# Tuning a minibinder against a phage protein

A tryptophan marked the site on this phage protein, set in a loop beside isoleucine, proline and leucine. Nearby strands and the target's N-terminus completed the surface facing a helical, 69-residue minibinder. All structures and binding outcomes here were predicted by a model, and none was measured.

Target sequence: MLKGIDITLYSKTQTGEDRFHDPIYEETPVTVHNVLVGEPSAEEITTELQLTGRRLAYTLAIPKGDTHDWADAKVEFFGQTFRTCGGVVQGIESMIPLRWNKKVQVVQFE

Starting binder: DPEAEEREAKRLLIREARELGEDEIAARIERMSAPLAAFILIMFAGYIERMTEESLDRQIRFVRRYYGQ

Here is the predicted structure of the unmutated complex.
């Protein structure tokens, strides 16, 4: 039976404003269970390099029912830190009879 | 039933490869376990027409490392 791993997602929450009324954010760690980790395709790596100059490290598959915001977020797994990039690829649910419905790509965190 | 879902995912991936005329890739998927085929389907979702022998090799090597723990 196919099983994912637990990963840590750091969600951004506004905690205040600076003296110019710009938002101040803090990151709050949450655990997301049963996330699949795979290698990005060569096409995905090339597309991200061409668009942003960054090299994808992994692709994550997110379980059905997840409501977290995966845009531009810090994540931790494999004892390492990464940052999500690109758009969330949704729509695999309509074609795929499995417990995952989103893909999110990550690069190494600097 | 996760195991039935994995078997259905395998059947879907084989059908998609055959519809693309990729008979050698389809035959390779037929020889995979249902969990492996399901993983491949998820990772190539949206890009199934871009599967190659090389891209399958890379993904299978990754899965074996991931599951070998």
């Amino acid at each position: 039976m196919l099983k994912g791993i637990d990963i840590t997602l750091y969600s951004k929450t506004q905690t205040g404003e600076d003296r110019f009324h710009d938002p101040i954010y803090e990151e709050t760690p949450v655990t997301v269970h049963n996330v699949l980790v795979g290698e990005p395709s060569a096409e995905e790596i090339t597309t991200e390099l061409q668009l942003t100059g960054r090299r994808l490290a992994y692709t994550l598959a997110i379980p059905k029912g997840d409501t977290h915001d995966w845009a531009d977020a810090k994540v931790e797994f494999f004892g390492q830190t990464f940052r999500t990039c690109g758009g969330v690829v949704q729509g695999i649910e309509s074609m795929i009879p499995l417990r995952w419905n989103k893909k999110v790509q990550v690069v190494q965190f600097e | 039933d996760p195991e039935a879902e994995e078997r259905e995912a395998k059947r879907l991936l084989i059908r998609e490869a055959r519809e693309l005329g990729e008979d050698e890739i389809a035959a390779r998927i037929e020889r995979m376990s249902a969990p492996l085929a399901a993983f491949i389907l998820i990772m190539f979702a949206g890009y199934i027409e871009r599967m190659t022998e090389e891209s399958l090799d890379r993904q299978i090597r990754f899965v074996r490392r991931y599951y070998g723990q």

At the start, binder helix 1 lay against target M1, L2 and P97 to R99. Helix 3 reached target L36, W100 and K103, while helix 4 covered target V37 to E39 and F78. This design served as the first lead.

## Y66H

Per the run's prediction, Y66H appeared neutral for binding. In helix 4, histidine rested against target F78 just as tyrosine had, suggesting that either ring could cover it. Elsewhere, binder L12 met target P97 and binder A45 left target I92. The starting design remained the current lead.

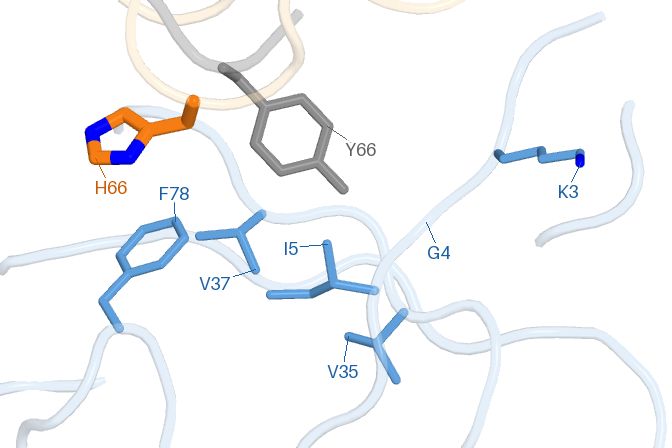
Y66H with target V37 and F78, showing the old side chain in gray, the new one in orange and target residues in blue. Throughout, dashed lines are the polar contacts of just the one model drawn; a bond that most other predictions lack is treated as absent in the text.

## S55D

Predicted binding under S55D was improved. Serine, early in helix 4, had made no lasting contact, whereas aspartate lay against target S41 and hydrogen-bonded to the backbone of target A42. A carboxylate is a good partner for a backbone NH, but aspartate also suits the beginning of a helix, so the benefit may have come from local shape. This mutant became the current lead.

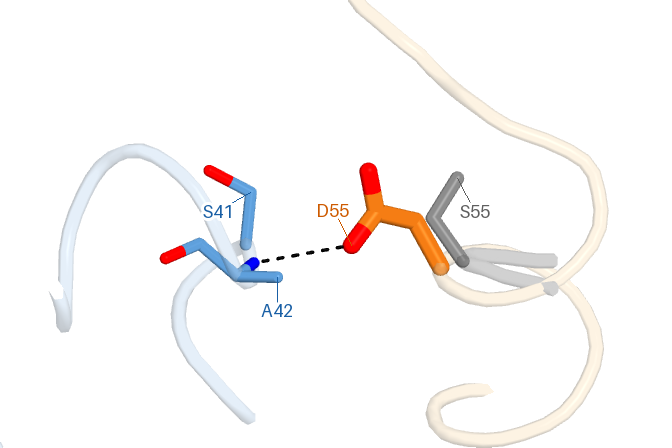
S55D with target S41 and A42.

## Y47H, Y66V and Y67H

According to the structural model, Y47H, Y66V and Y67H together increased binding. In helix 4, H67 kept tyrosine's hydrogen bond to the backbone of target V37, added one to that of K3, and nestled against G4, L36 and V37. Histidine's compact ring can both donate and accept hydrogen bonds, which may suit this exposed backbone.

Binder V66 still touched target F78, while loop residue H47 only grazed target E44, where tyrosine had made fuller contact. Binder P35 gained target M1, and binder A45 lost its backbone hydrogen bond to target K103. No swap could be credited alone, and all three were carried forward.

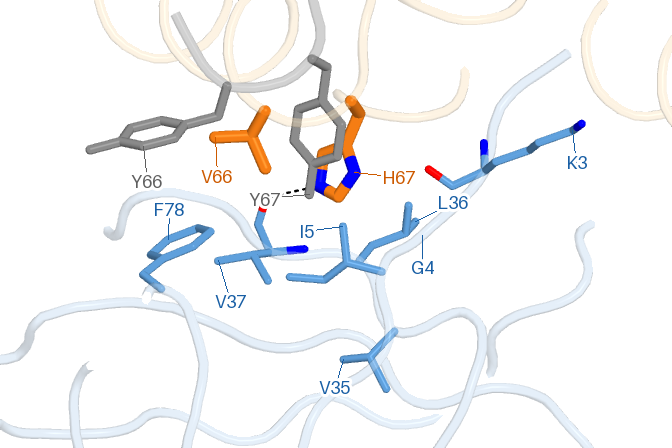
Y67H and Y66V with target K3, G4, L36, V37 and F78.

## M43I

The computed outcome of M43I was no real change in binding. Methionine in helix 3 had spanned target L36, G38 and T59. The shorter isoleucine reached only G38, although its backbone still bonded to target K103. New contacts from binder F44 to target S41 and binder A45 to target K103 may have compensated. The current lead kept methionine.

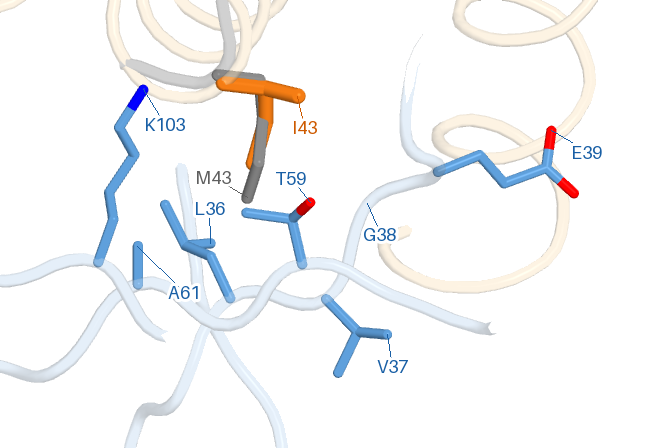
M43I with target L36, G38, T59 and K103.

## E5Q

Per the model, binding after E5Q moved neither up nor down. Both side chains leaned from helix 1 onto target P97, a contact that probably needed no negative charge. The swap was not kept.

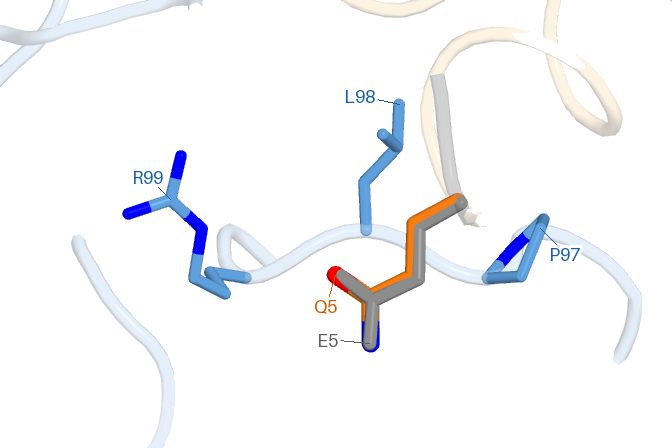
E5Q with target P97, L98 and R99.

## I42Y

In terms of predicted binding, I42Y was a step backward from the current lead. Isoleucine in helix 3 had sat among the nonpolar target residues L36, L98 and W100. Tyrosine lost L36 but reached A61, E93, I96, N101 and K103, and hydrogen-bonded to the backbone of N101 and K102.

More contacts did not mean a better fit. Perhaps the ring crowded the pocket, or burying its hydroxyl cost more than the new bonds repaid. Isoleucine stayed.

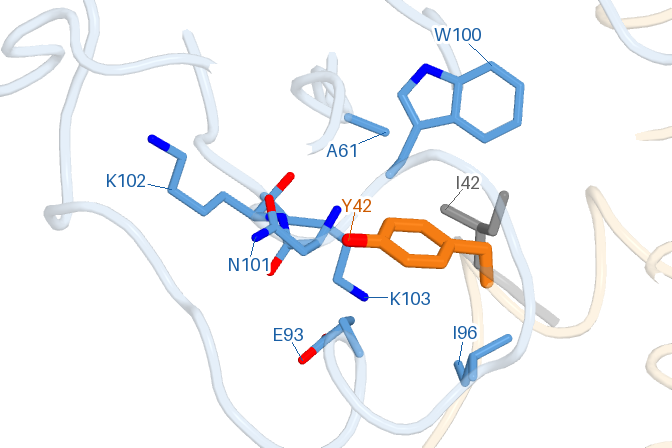
I42Y with target A61, E93, I96 and W100 to K103.

## F39V

Per the run, F39V appeared to boost predicted binding. Phenylalanine in helix 3 had touched target L2, L36 and V37, and valine kept only L2. Elsewhere, binder E3, I42 and F44 gained contact with target M1, K103 and S41, respectively, while binder P35, Q59 and H67 each gave up some packing.

The smaller side chain may have let helix 3 settle more comfortably, though the contacts alone did not explain the gain. This mutant became the current lead.

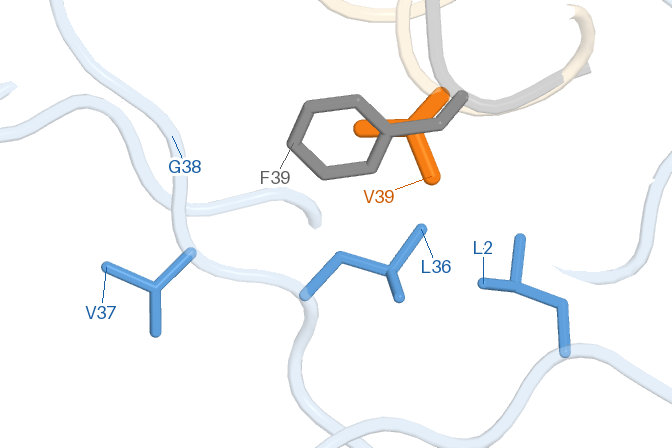
F39V with target L2, L36, V37 and G38.

## R58Y

Modelled binding under R58Y was impaired. Arginine in helix 4 had only skimmed target E39 to A42, and tyrosine brushed E39 alone. Such faint contacts explained little, but losing a positive charge near acidic E39 might have mattered. The current lead retained arginine.

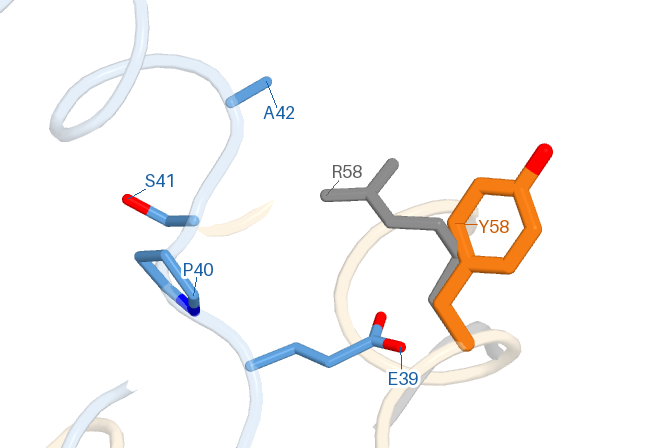
R58Y with target E39, P40, S41 and A42.

## P35M, I42E and F62N

According to the structural model, P35M, I42E and F62N together decreased binding sharply. In helix 3, M35 touched target L2 as proline had. E42 kept its backbone bond to target K103 but left L98, placing a carboxylate among target L36, A61 and W100, where burying a charge was probably costly.

In helix 4, F62 had covered target V37 to E39, Y58 and F78. Asparagine hydrogen-bonded to the V37 backbone but lost both aromatic partners. Either polar swap could have done harm, and their effects were not separated. None of the three was kept.

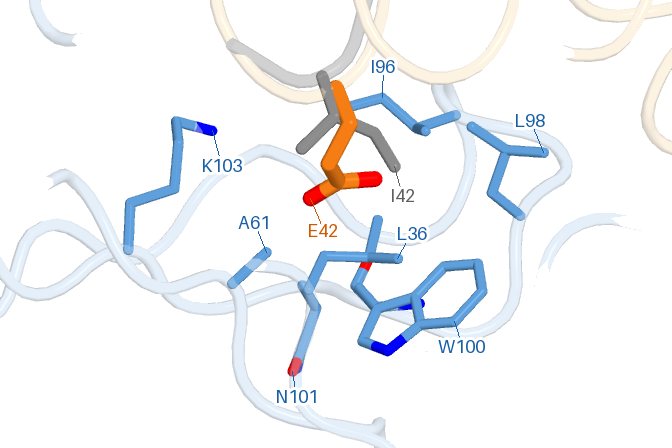
I42E with target L36, A61, L98, W100 and K103.

## E5Q, F62A and V66H

The predicted outcome of E5Q, F62A and V66H was a loss of binding. Binder Q5 still met target P97, and binder H66 still met target F78. Alanine at 62, however, retained only target E39 from phenylalanine's broad footprint.

Since Q5 and H66 had each been tolerated in earlier backgrounds, the missing ring was the likeliest cause, although F62A was not tested alone. The current lead stood.

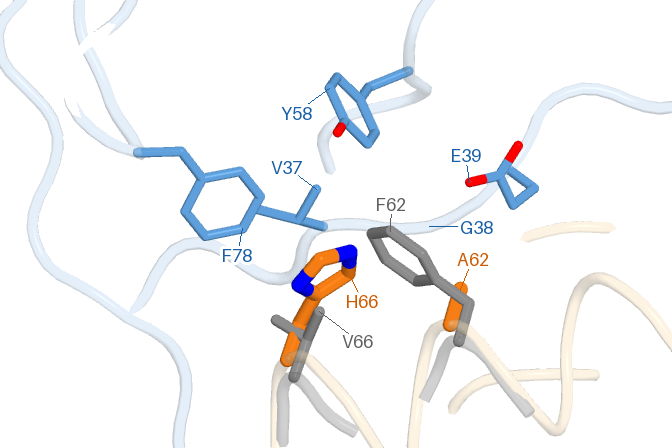
F62A and V66H with target V37 to E39, Y58 and F78.

## E5Q with V39 in place

Per the model, E5Q alone moved binding neither up nor down relative to the current lead, which now carried V39. Glutamine again preserved the contact with target P97, pointing to the helix 4 swaps as the source of the preceding loss. Glutamate stayed.

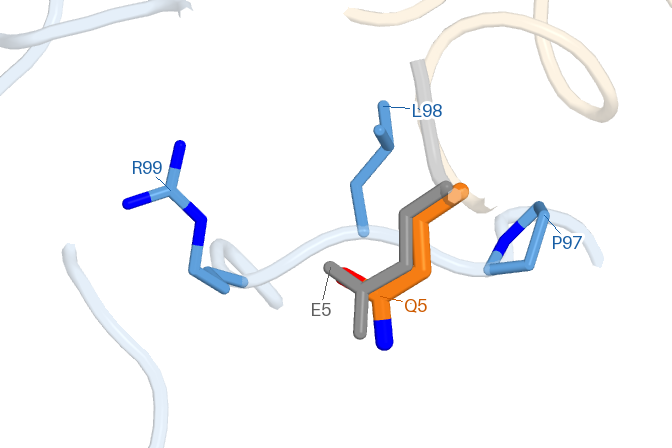
E5Q beside target P97 to R99.

## E6D

For predicted binding, E6D was neither a gain nor a loss. Glutamate in helix 1 had lain against target M1 and L2 and hydrogen-bonded to the L2 backbone. The shorter aspartate instead formed a salt bridge with target R99, which also bonded to binder P2 and E5. One set of interactions seemingly paid for the other, and the swap was not adopted.

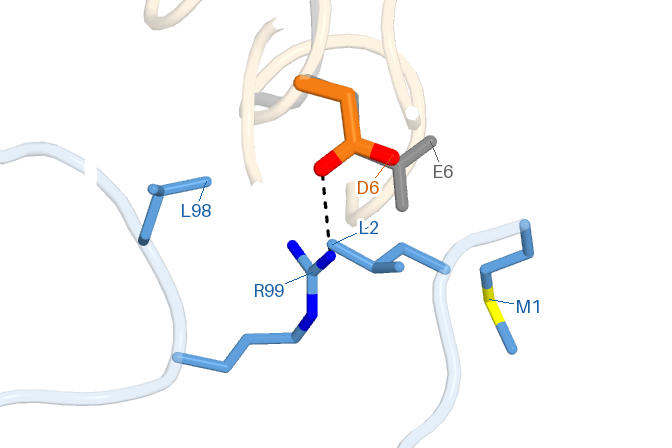
E6D with target M1, L2, L98 and R99.

## E3I

Per the run's prediction, E3I appeared neutral for binding. Glutamate in helix 1 had touched target M1, whereas isoleucine found no consistent partner. That peripheral contact was probably worth little. The current lead was unchanged.

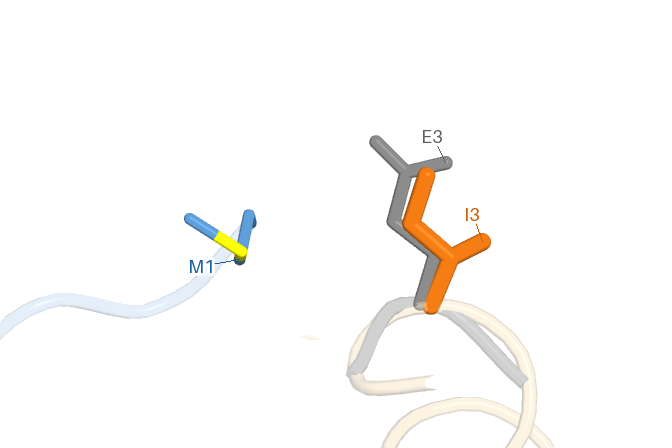
E3I with target M1.

## D55P

Computed binding under D55P was preserved. Yet proline lost both the contact with target S41 and the hydrogen bond to target A42, so these were apparently dispensable. Proline, like aspartate, can suit the beginning of a helix, and a regained backbone bond from binder A45 to target K103 may also have helped. Aspartate was retained.

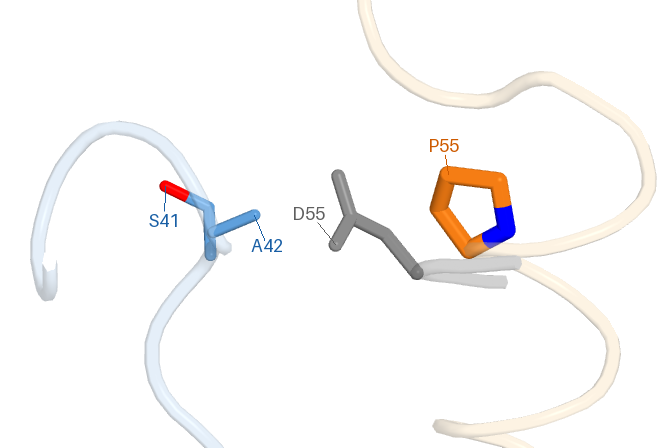
D55P with target S41 and A42.

## A45W

According to the structural model, A45W left binding essentially unaffected. This loop alanine had only lightly touched target I96 and K103, while tryptophan lay against target M95 and I96. The added nonpolar contact brought no clear benefit, possibly because holding a large side chain on a loop had its own cost. Alanine stayed.

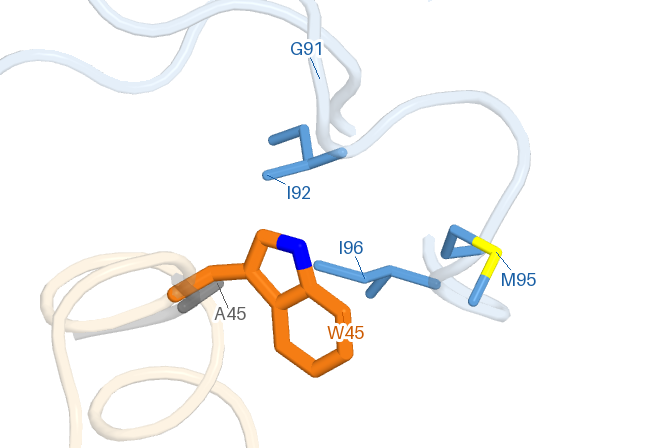
A45W with target I92, M95 and I96.

## L41V, R50N and H67M

The modelled outcome of L41V, R50N and H67M was a large loss of binding. In helix 3, V41 kept target I96 and added L98. In the loop, N50 replaced arginine's salt bridge to target E43 with a hydrogen bond. In helix 4, M67 lay against target G4, I5 and L36 but lost histidine's bonds to the K3 and V37 backbone.

The lost polar interactions offered a plausible explanation, though no single swap was isolated. The mutant was set aside.

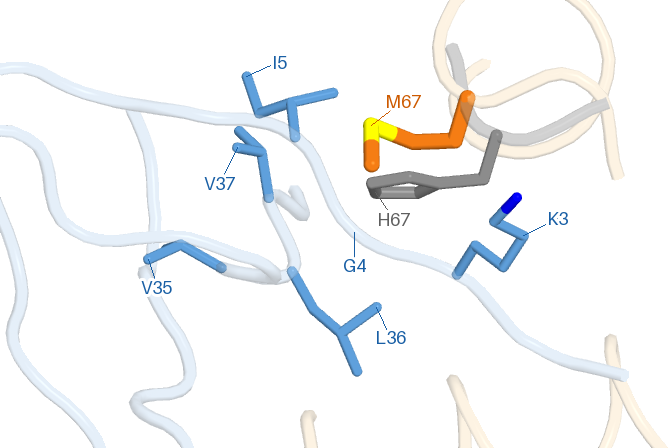
H67M with target K3 to I5 and V35 to V37.

## The final design

The best design was the lead established by F39V. It carried F39V, Y47H, S55D, Y66V and Y67H, and was predicted to bind far better than the start, with a confidently modelled interface.

Final binder: DPEAEEREAKRLLIREARELGEDEIAARIERMSAPLAAVILIMFAGHIERMTEEDLDRQIRFVRRVHGQ

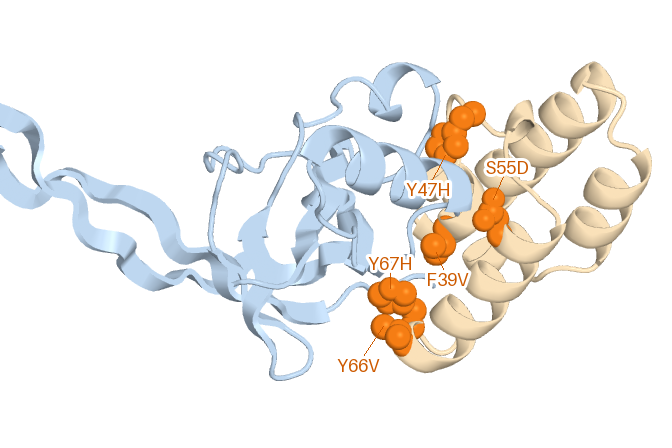
The whole final complex, with the target in pale blue, the binder in pale orange and side chains that differ from the start as orange spheres.

## What this target wanted

The predictions favored a nonpolar core. Binder position 42 suited a medium aliphatic side chain against target L98 and W100, and position 62 appeared to need a ring reaching target Y58 and F78. At 39, beside target L2, valine was preferred to phenylalanine.

Around that core, the favored design bonded to the target backbone through H67, Q59 and D55, although proline served about as well at 55. It also paired binder R50 with target E43, kept R58 near target E39, and offered the backbone of residues 42 and 43 to target K103. Binder positions 3, 5, 6, 43, 45 and 66 tolerated the single swaps tried.

The predictions argued against tyrosine at 42 or 58. Less certainly, because the swaps came in groups, they also disfavored a charge at 42, a small or polar residue at 62, and giving up the polar interactions of R50 and H67.